A nanobody against a Corynebacterium matruchotii transcriptional regulator

The surface that this nanobody covered was made of two stretches of its target, a transcriptional regulator from Corynebacterium matruchotii. One ran from a helix near the N-terminus into a proline-containing loop. The other, later in the chain, offered a leucine, two lysines and an aspartate.

The target sequence: MSTREWFTNLPGSPSIKWAAETSGVDRDTISRQLKHDQLSAEIVIKLCQALGKSPVDGLVKTGHIVPEDFNGAGIIGALQRATNQQIITEAGRRMENGKTI

The starting nanobody: QVQLQESGGGLVQPGGSLRLSCAASGSISSFDTLGWYRQDPGKGRELVALITSDGRTTYAGSVKGRFTISRDNAKNTVYLEMSSLKPEDTAVYYCNAYRSSLFTPGENFWGQGTQVTVSS

Modelled complex:
């Protein structure tokens, strides 16, 4: 998903004027960033907070964080070091509680 | 596919009160935010109030302390209680429902709008 698409699909489809007022960044800077399919992380965070959205979700969708960073080397490394029994137990817990494996 | 229908608008004198309602054709518990926006002719829609799925609220500075957003999940309805109304509050008011997931673009659902006119 592109950063321009993300911005267009925010709650209420806000204007660049609103984004400038909310972030404290001038309109030309935001417009230029969007023309290059970008928004700085600070802007993304401020817009999300003002709209009741998760800043983490916004940073993922605008490419500042990849989803693997949450499930990244630390988690993958722990799974590689885990015993077979630990893995089976944790997978069962997640399927039972979240239904999202 | 969710349909939103606003009601409760009308003509009111300055200082008066109105309650707007927004009835949804389906469950509102699935949305990340529900909100009210308003628009003058020839201008863009501006945020008035938001409520999140966990009940947190946000208001535009111009309406804070005068307007209250609330939701009733059992009735699939969102409300905007407006008090101490001013001529500047005159606008068409739109209900909005918003949801997204990690892998999809966000979706905005809009009602048709209800006119609020504050005039003596």
């Amino acid at each position: 998903m592109s950063t321009r698409e993300w911005f267009t699909n925010l709650p209420g489809s806000p204007s660049i004027k609103w984004a400038a007022e909310t972030s404290g960044v001038d309109r030309d800077t935001i417009s230029r960033q969007l023309k290059h399919d970008q928004l700085s992380a600070e802007i993304v965070i401020k817009l999300c907070q003002a709209l009741g959205k998760s800043p983490v979700d916004g940073l993922v969708k605008t490419g500042h964080i990849v989803p693997e960073d949450f499930n990244g080397a630390g988690i993958i490394g722990a799974l590689q070091r885990a015993t077979n029994q630990q893995i089976i137990t944790e997978a069962g817990r997640r399927m039972e509680n979240g239904k999202t494996i | 596919q969710v349909q939103l229908q606003e009601s409760g608008g009308g003509l009111v004198q300055p200082g008066g009160s109105l309650r707007l309602s927004c009835a949804a054709s389906g469950s509102i518990s699935s949305f990340d935010t529900l909100g009210w926006y308003r628009q003058d002719p020839g201008k863009g829609r501006e945020l008035v109030a938001l409520i999140t799925s966990d009940g947190r609220t946000t208001y535009a500075g111009s309406v804070k302390g005068r307007f209250t957003i609330s939701r009733d999940n059992a009735k699939n309805t969102v409300y905007l209680e407006m008090s101490s109304l001013k001529p500047e509050d005159t606008a068409v008011y739109y209900c909005n429902a918003y949801r997204s997931s990690l892998f999809t673009p966000g979706e905005n659902f809009w009602g048709q709008g209800t006119q609020v006119t504050v005039s003596s």

Positions were counted straight along each chain, without antibody numbering. All structures and binding changes here came from a model's assessment of each variant's interface, and none was measured.

At the start, the binder's Y37, Y98, N108 and W110 gathered around the target's N9 to G12, while its L50 and T52 lay against target L51 and G52. Each round was compared with the parent, the best design up to that point.

The first round changed N to Y at position 108, in CDR3. The asparagine had hydrogen-bonded to the backbone of target L10 and G12 and rested against P11. The predicted effect was strongly negative, and the model could no longer place the binder reliably. A bulky ring probably could not fit where a small amide had met the loop's backbone.

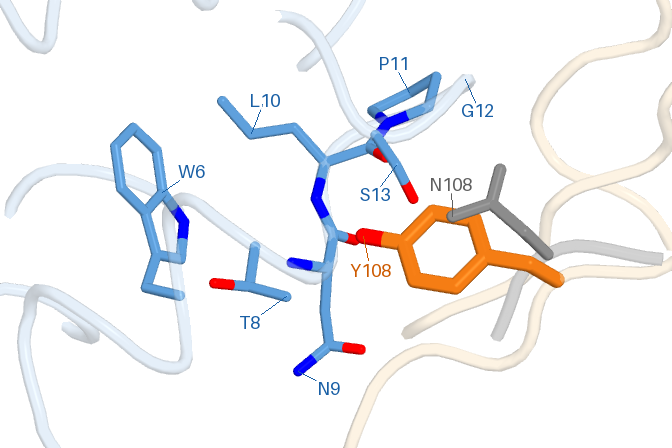
N to Y at position 108, overlaid on the parent's pose by target N9 to S13, with the old side chain gray, the new one orange and target residues blue. Only one of the repeated predictions is pictured each time, with dashes for its possible hydrogen bonds; the text follows the consensus of the predictions, so the two can differ.

Next came T to D at position 104, a CDR3 residue that only grazed target M1 and K61. Predicted binding was essentially unchanged. The aspartate grazed the same two residues, its charge apparently finding no partner.

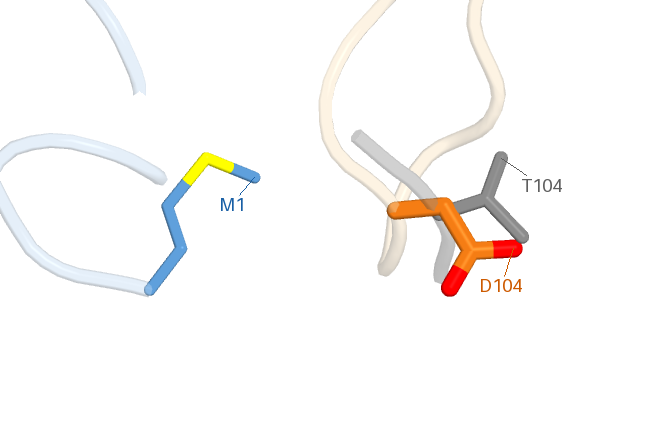
T to D at position 104, beside target M1.

Round three paired Y to L at position 98 with P to Q at position 105, both in CDR3. The tyrosine had bonded to the backbone of target N9 and leaned on L10, P11 and K53, while the proline lay against M1, E5 and N9. The pair was predicted to weaken binding severely, leaving no dependable pose. Two well-connected residues had changed at once, so neither could be blamed alone.

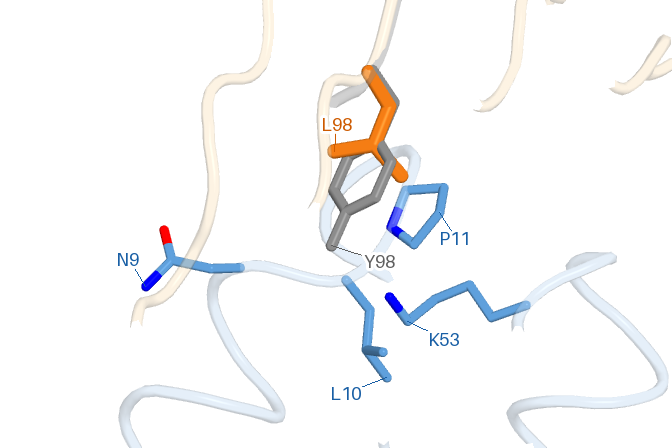
Y to L at position 98, overlaid on the parent's pose near target N9, L10, P11 and K53.

In CDR2, L to I at position 50 altered the side chain that rested on target L51. The predicted effect was neutral. Isoleucine kept that contact, suggesting that either hydrophobic shape would serve.

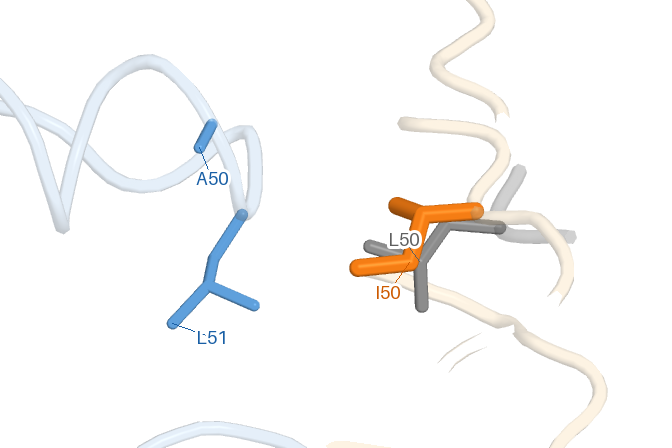
L to I at position 50, near target A50 and L51.

Round five combined T to N at position 58, in CDR2, with S to G at position 100, in CDR3. The threonine had brushed target A50, and the serine K53 and K61. Predicted binding hardly moved. The asparagine bonded to the backbone of A50, the glycine made no lasting contact, and binder L102 settled against target D57. These changes may have been minor, or may have cancelled.

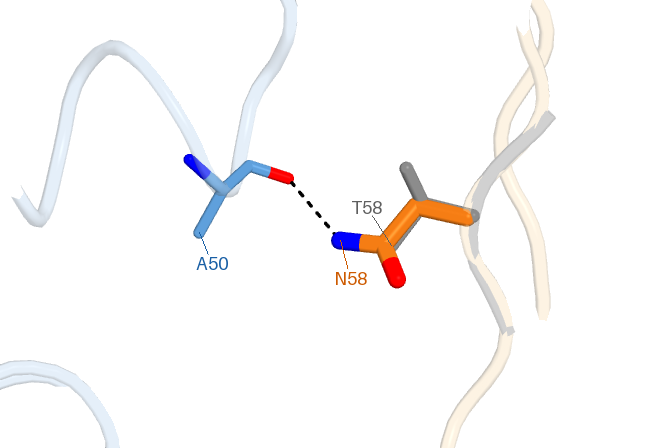
T to N at position 58, beside target A50.

Then came L to N at position 50 and S to R at position 101. The leucine had rested on target L51, and the serine's backbone had bonded to K61. Together they were predicted to weaken binding. The asparagine bonded to the backbone of L51, the arginine kept the backbone bond, and binder S100 gained a bond to K61. Losing hydrophobic contact, or bringing positive charge near a lysine, could have outweighed the added hydrogen bonds.

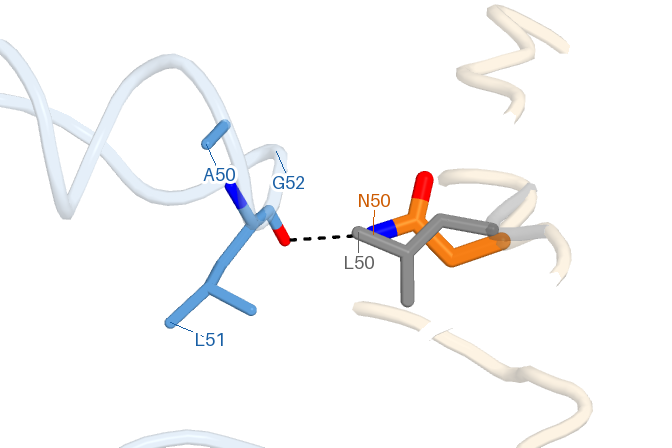
L to N at position 50, near target A50, L51 and G52.

Round seven tried S to E at position 100, where the serine had lightly touched target K53 and K61. The predicted effect was positive, and this variant became the parent. The glutamate formed salt bridges with both lysines, which likely more than paid for its closeness to the negatively charged D57.

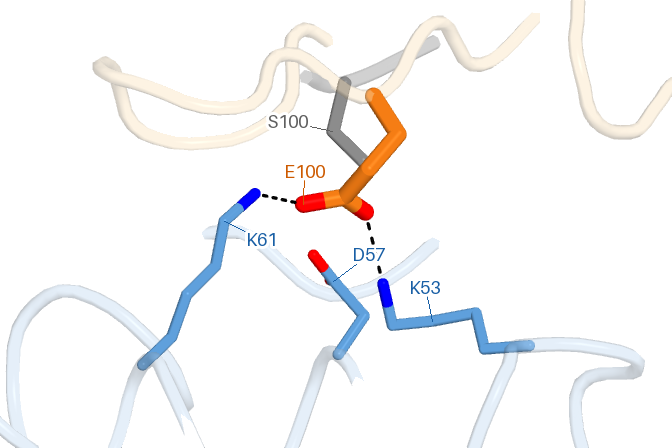
S to E at position 100, among target K53, D57 and K61.

The following round made two swaps, D to S at position 54 and E to G at position 100. The CDR2 aspartate had no regular partner on the target, and the glutamate bridged the two lysines. Binding was predicted to weaken sharply. Neither new residue held a contact. The lost salt bridges were the likeliest cause, though an indirect role for position 54 remained possible.

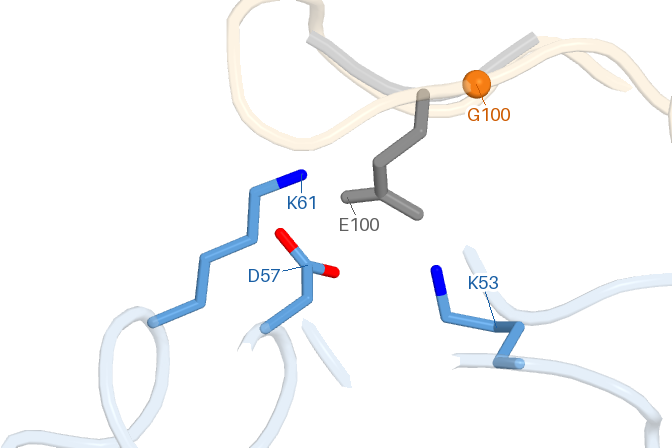
E to G at position 100, with target K53, D57 and K61.

Round nine took E to S at position 100 and T to S at position 104, replacing the bridging glutamate and the threonine that skimmed target M1 and K61. The predicted effect was negative. S100 only brushed K53, S104 behaved much like the threonine, and binder N108 added a bond to target S13. Serine was presumably too short, and lacked the charge, to hold the lysines.

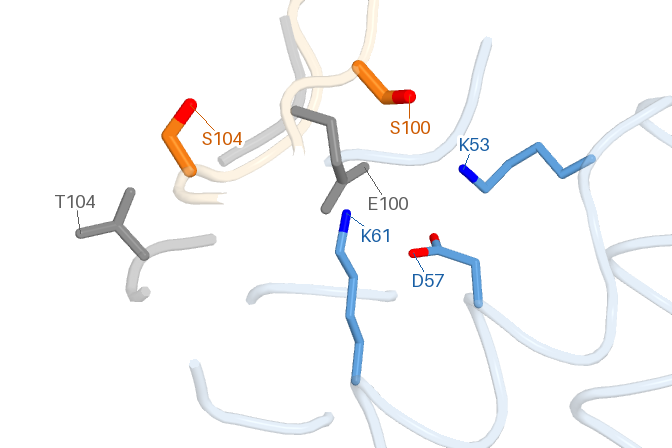
E to S at position 100 and T to S at position 104, with target K53, D57 and K61.

Round ten changed Y to N at position 98. In this parent the tyrosine lay against target L10 and P11 and hydrogen-bonded to K53. The swap left predicted binding about level. The asparagine bonded to the backbone of N9 and still met P11. Elsewhere, binder T33 closed on P11, the backbone of T104 bonded to K61, and N108 bonded to S13. These gains may have compensated, so the ring appeared dispensable here.

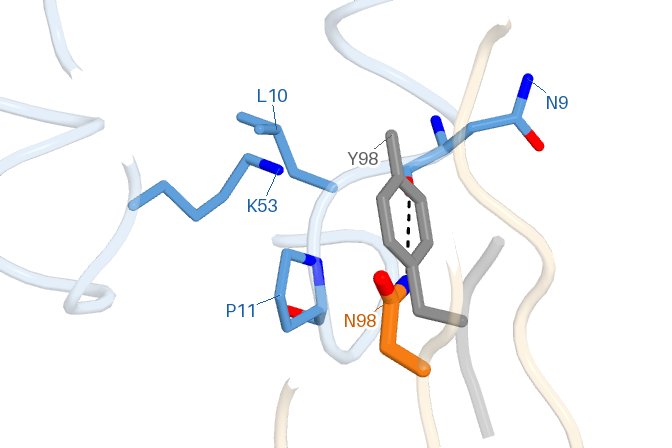
Y to N at position 98, near target N9, L10, P11 and K53.

Next were T to V at position 58, which had skimmed target A50, and S to D at position 101, whose backbone had bonded to K61. There was no real predicted effect. The valine brushed Q49, A50 and G52, and the aspartate made only faint contact with K61. Binder Y98 lost its bond to K53, while R56 gained one to the backbone of G52 and N108 one to S13. Simply putting another acid near the lysine did not seem to be enough.

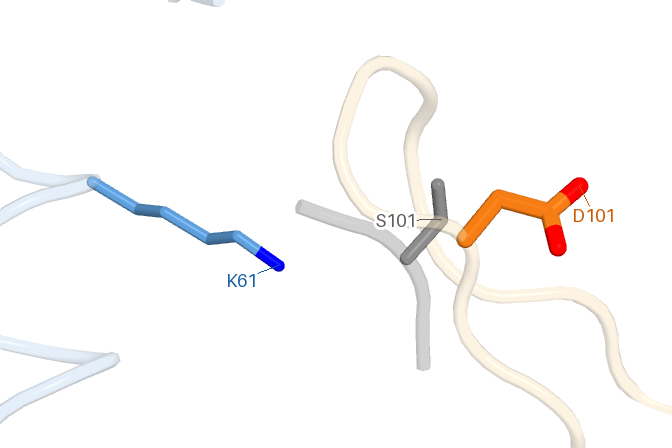
S to D at position 101, beside target K61.

Round twelve joined E to G at position 100 with T to S at position 104, giving up the salt bridges and a light touch on target M1 and K61. The swaps were predicted to weaken binding. The pose shifted, the glycine held nothing, and the backbone of S104 bonded to K61. Every variant that removed the glutamate had fared worse, which pointed to those bridges as the common cause.

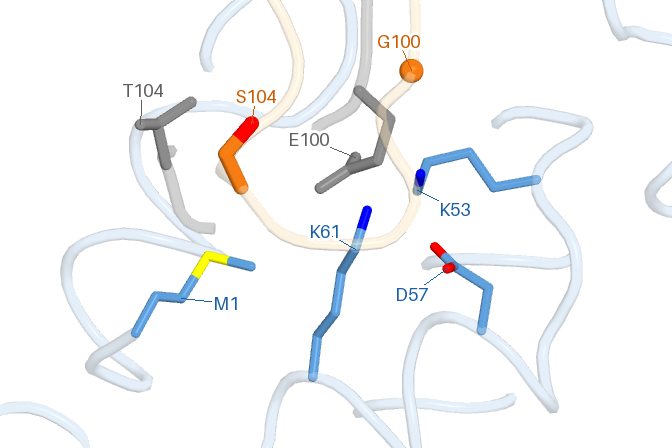
E to G at position 100 and T to S at position 104, with target M1, K53, D57 and K61.

Round thirteen brought T to H at position 52, in CDR2, and N to H at position 96, in CDR3. In the parent these just reached target G52 and G12, respectively. The predicted effect was heavily negative. H52 found no stable contact, while H96 pressed on P11 and G12 and bonded to the G12 backbone. Binder N108 gained a bond to the N9 backbone, but framework Y37 lost its bonds to the backbone of P11 and G12, and L50 came off L51. One or both rings may have pried established contacts apart.

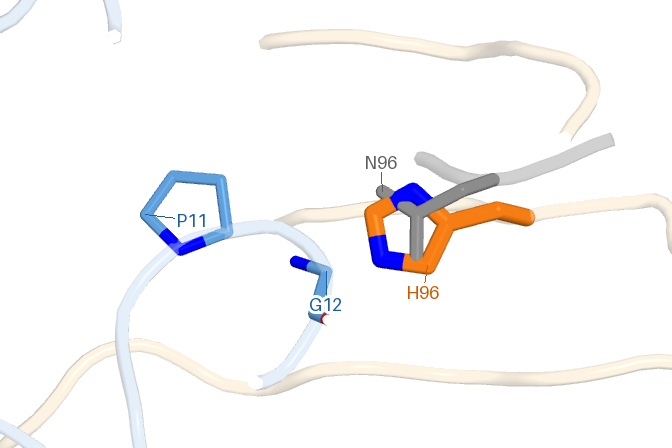
N to H at position 96, against target P11 and G12.

Then T to D at position 104 was combined with P to H at position 105. The threonine had grazed target M1 and K61, and the proline had covered M1, E5 and N9. This pair was predicted to strengthen binding and became the parent. The histidine kept all three contacts and added a hydrogen bond to E5. The aspartate's backbone bonded to K61, although its charge sat near E5. Since D104 alone had been neutral in an earlier parent, the histidine plausibly mattered, by itself or with its neighbor.

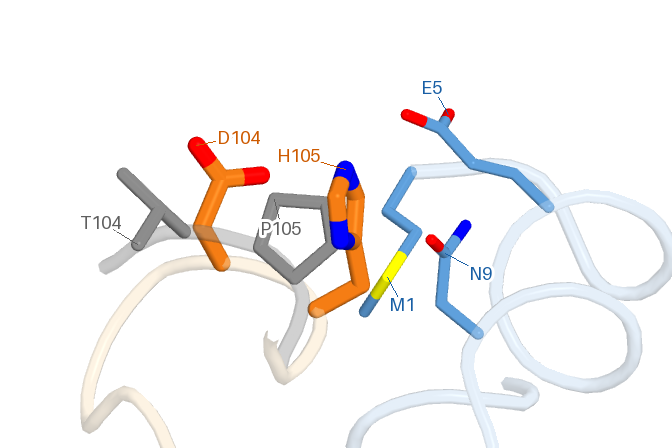
P to H at position 105 and T to D at position 104, near target M1, E5 and N9.

Round fifteen tested T to I at position 33, in CDR1, and T to I at position 58. The former threonine had lightly touched target P11 and L51, the latter A50. The predicted effect was positive, and both swaps were carried forward. I33 sat firmly against P11, while I58 skimmed Q49 through G52. Better hydrophobic contact with the proline was a reasonable explanation, but neither swap was tested alone.

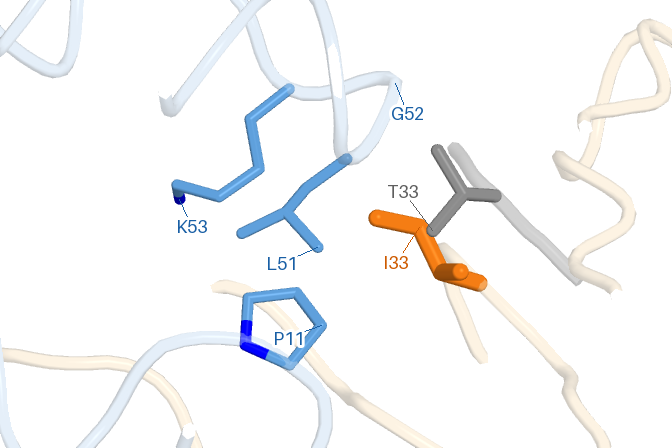
T to I at position 33, near target P11, L51, G52 and K53.

Round sixteen made T to Y at position 52 and L to D at position 102, residues in marginal contact with target G52 and K61, respectively. The variant was predicted to weaken binding greatly. The tyrosine lay on G52 and bonded to the backbone of L51 and G52, while the aspartate stayed at the fringe of K61. Binder Y98 lost its close contact with K53, and H105 with M1. As with histidine at 52, a larger residue may have displaced the binder, though the second swap clouded that reading.

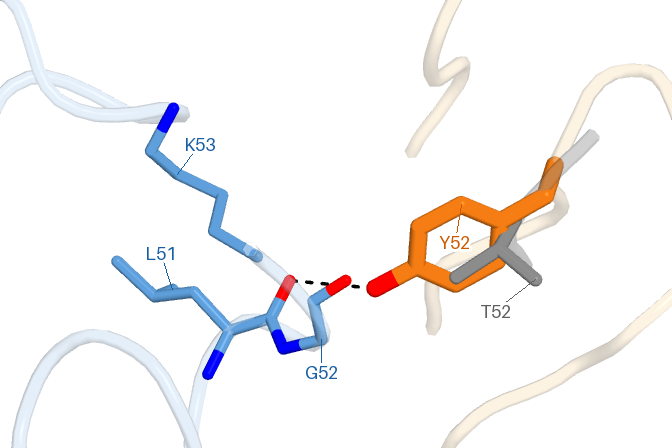
T to Y at position 52, near target L51, G52 and K53.

The best design overall came from round fifteen. It carried I33, I58, E100, D104 and H105, had a confidently modelled interface, and was predicted to bind far better than the start.

Its sequence: QVQLQESGGGLVQPGGSLRLSCAASGSISSFDILGWYRQDPGKGRELVALITSDGRTIYAGSVKGRFTISRDNAKNTVYLEMSSLKPEDTAVYYCNAYRESLFDHGENFWGQGTQVTVSS

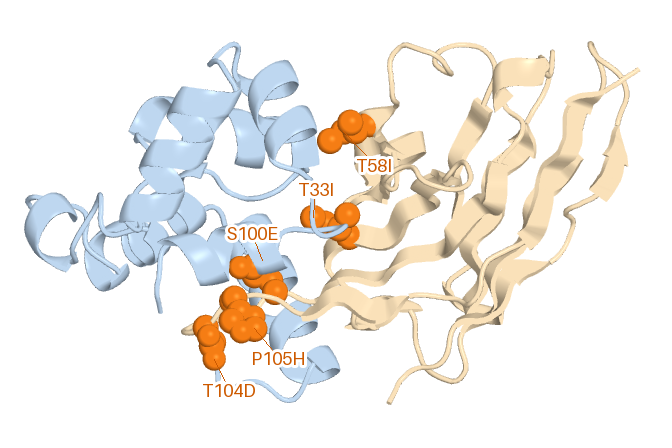
The final complex, with the target pale blue, the binder pale orange and the side chains that differ from the start as orange spheres.

For this target, the predictions favored a close fit around the loop at L10 to G12. The binder's Y37 and small polar N108 bonded to its backbone, W110 covered G12, and a hydrophobic I33 met P11. Position 98 worked with tyrosine or asparagine, both able to donate a hydrogen bond. The clearest single gain was glutamate at binder position 100, spanning target K53 and K61, with the backbone at 101 and 104 also holding K61. Leucine or isoleucine at 50 suited target L51, and position 58 was permissive. Histidine at 105, alongside D104, suited the target's N-terminal end, although its bond to E5 did not persist in the final model.

The predictions argued against tyrosine at 108 and against giving up the glutamate at 100. On the weaker evidence of paired swaps, they also disfavored rings at 52 or 96, L98 with Q105, and N50 with R101. Added hydrogen bonds brought no predicted benefit when established contacts were lost along the way.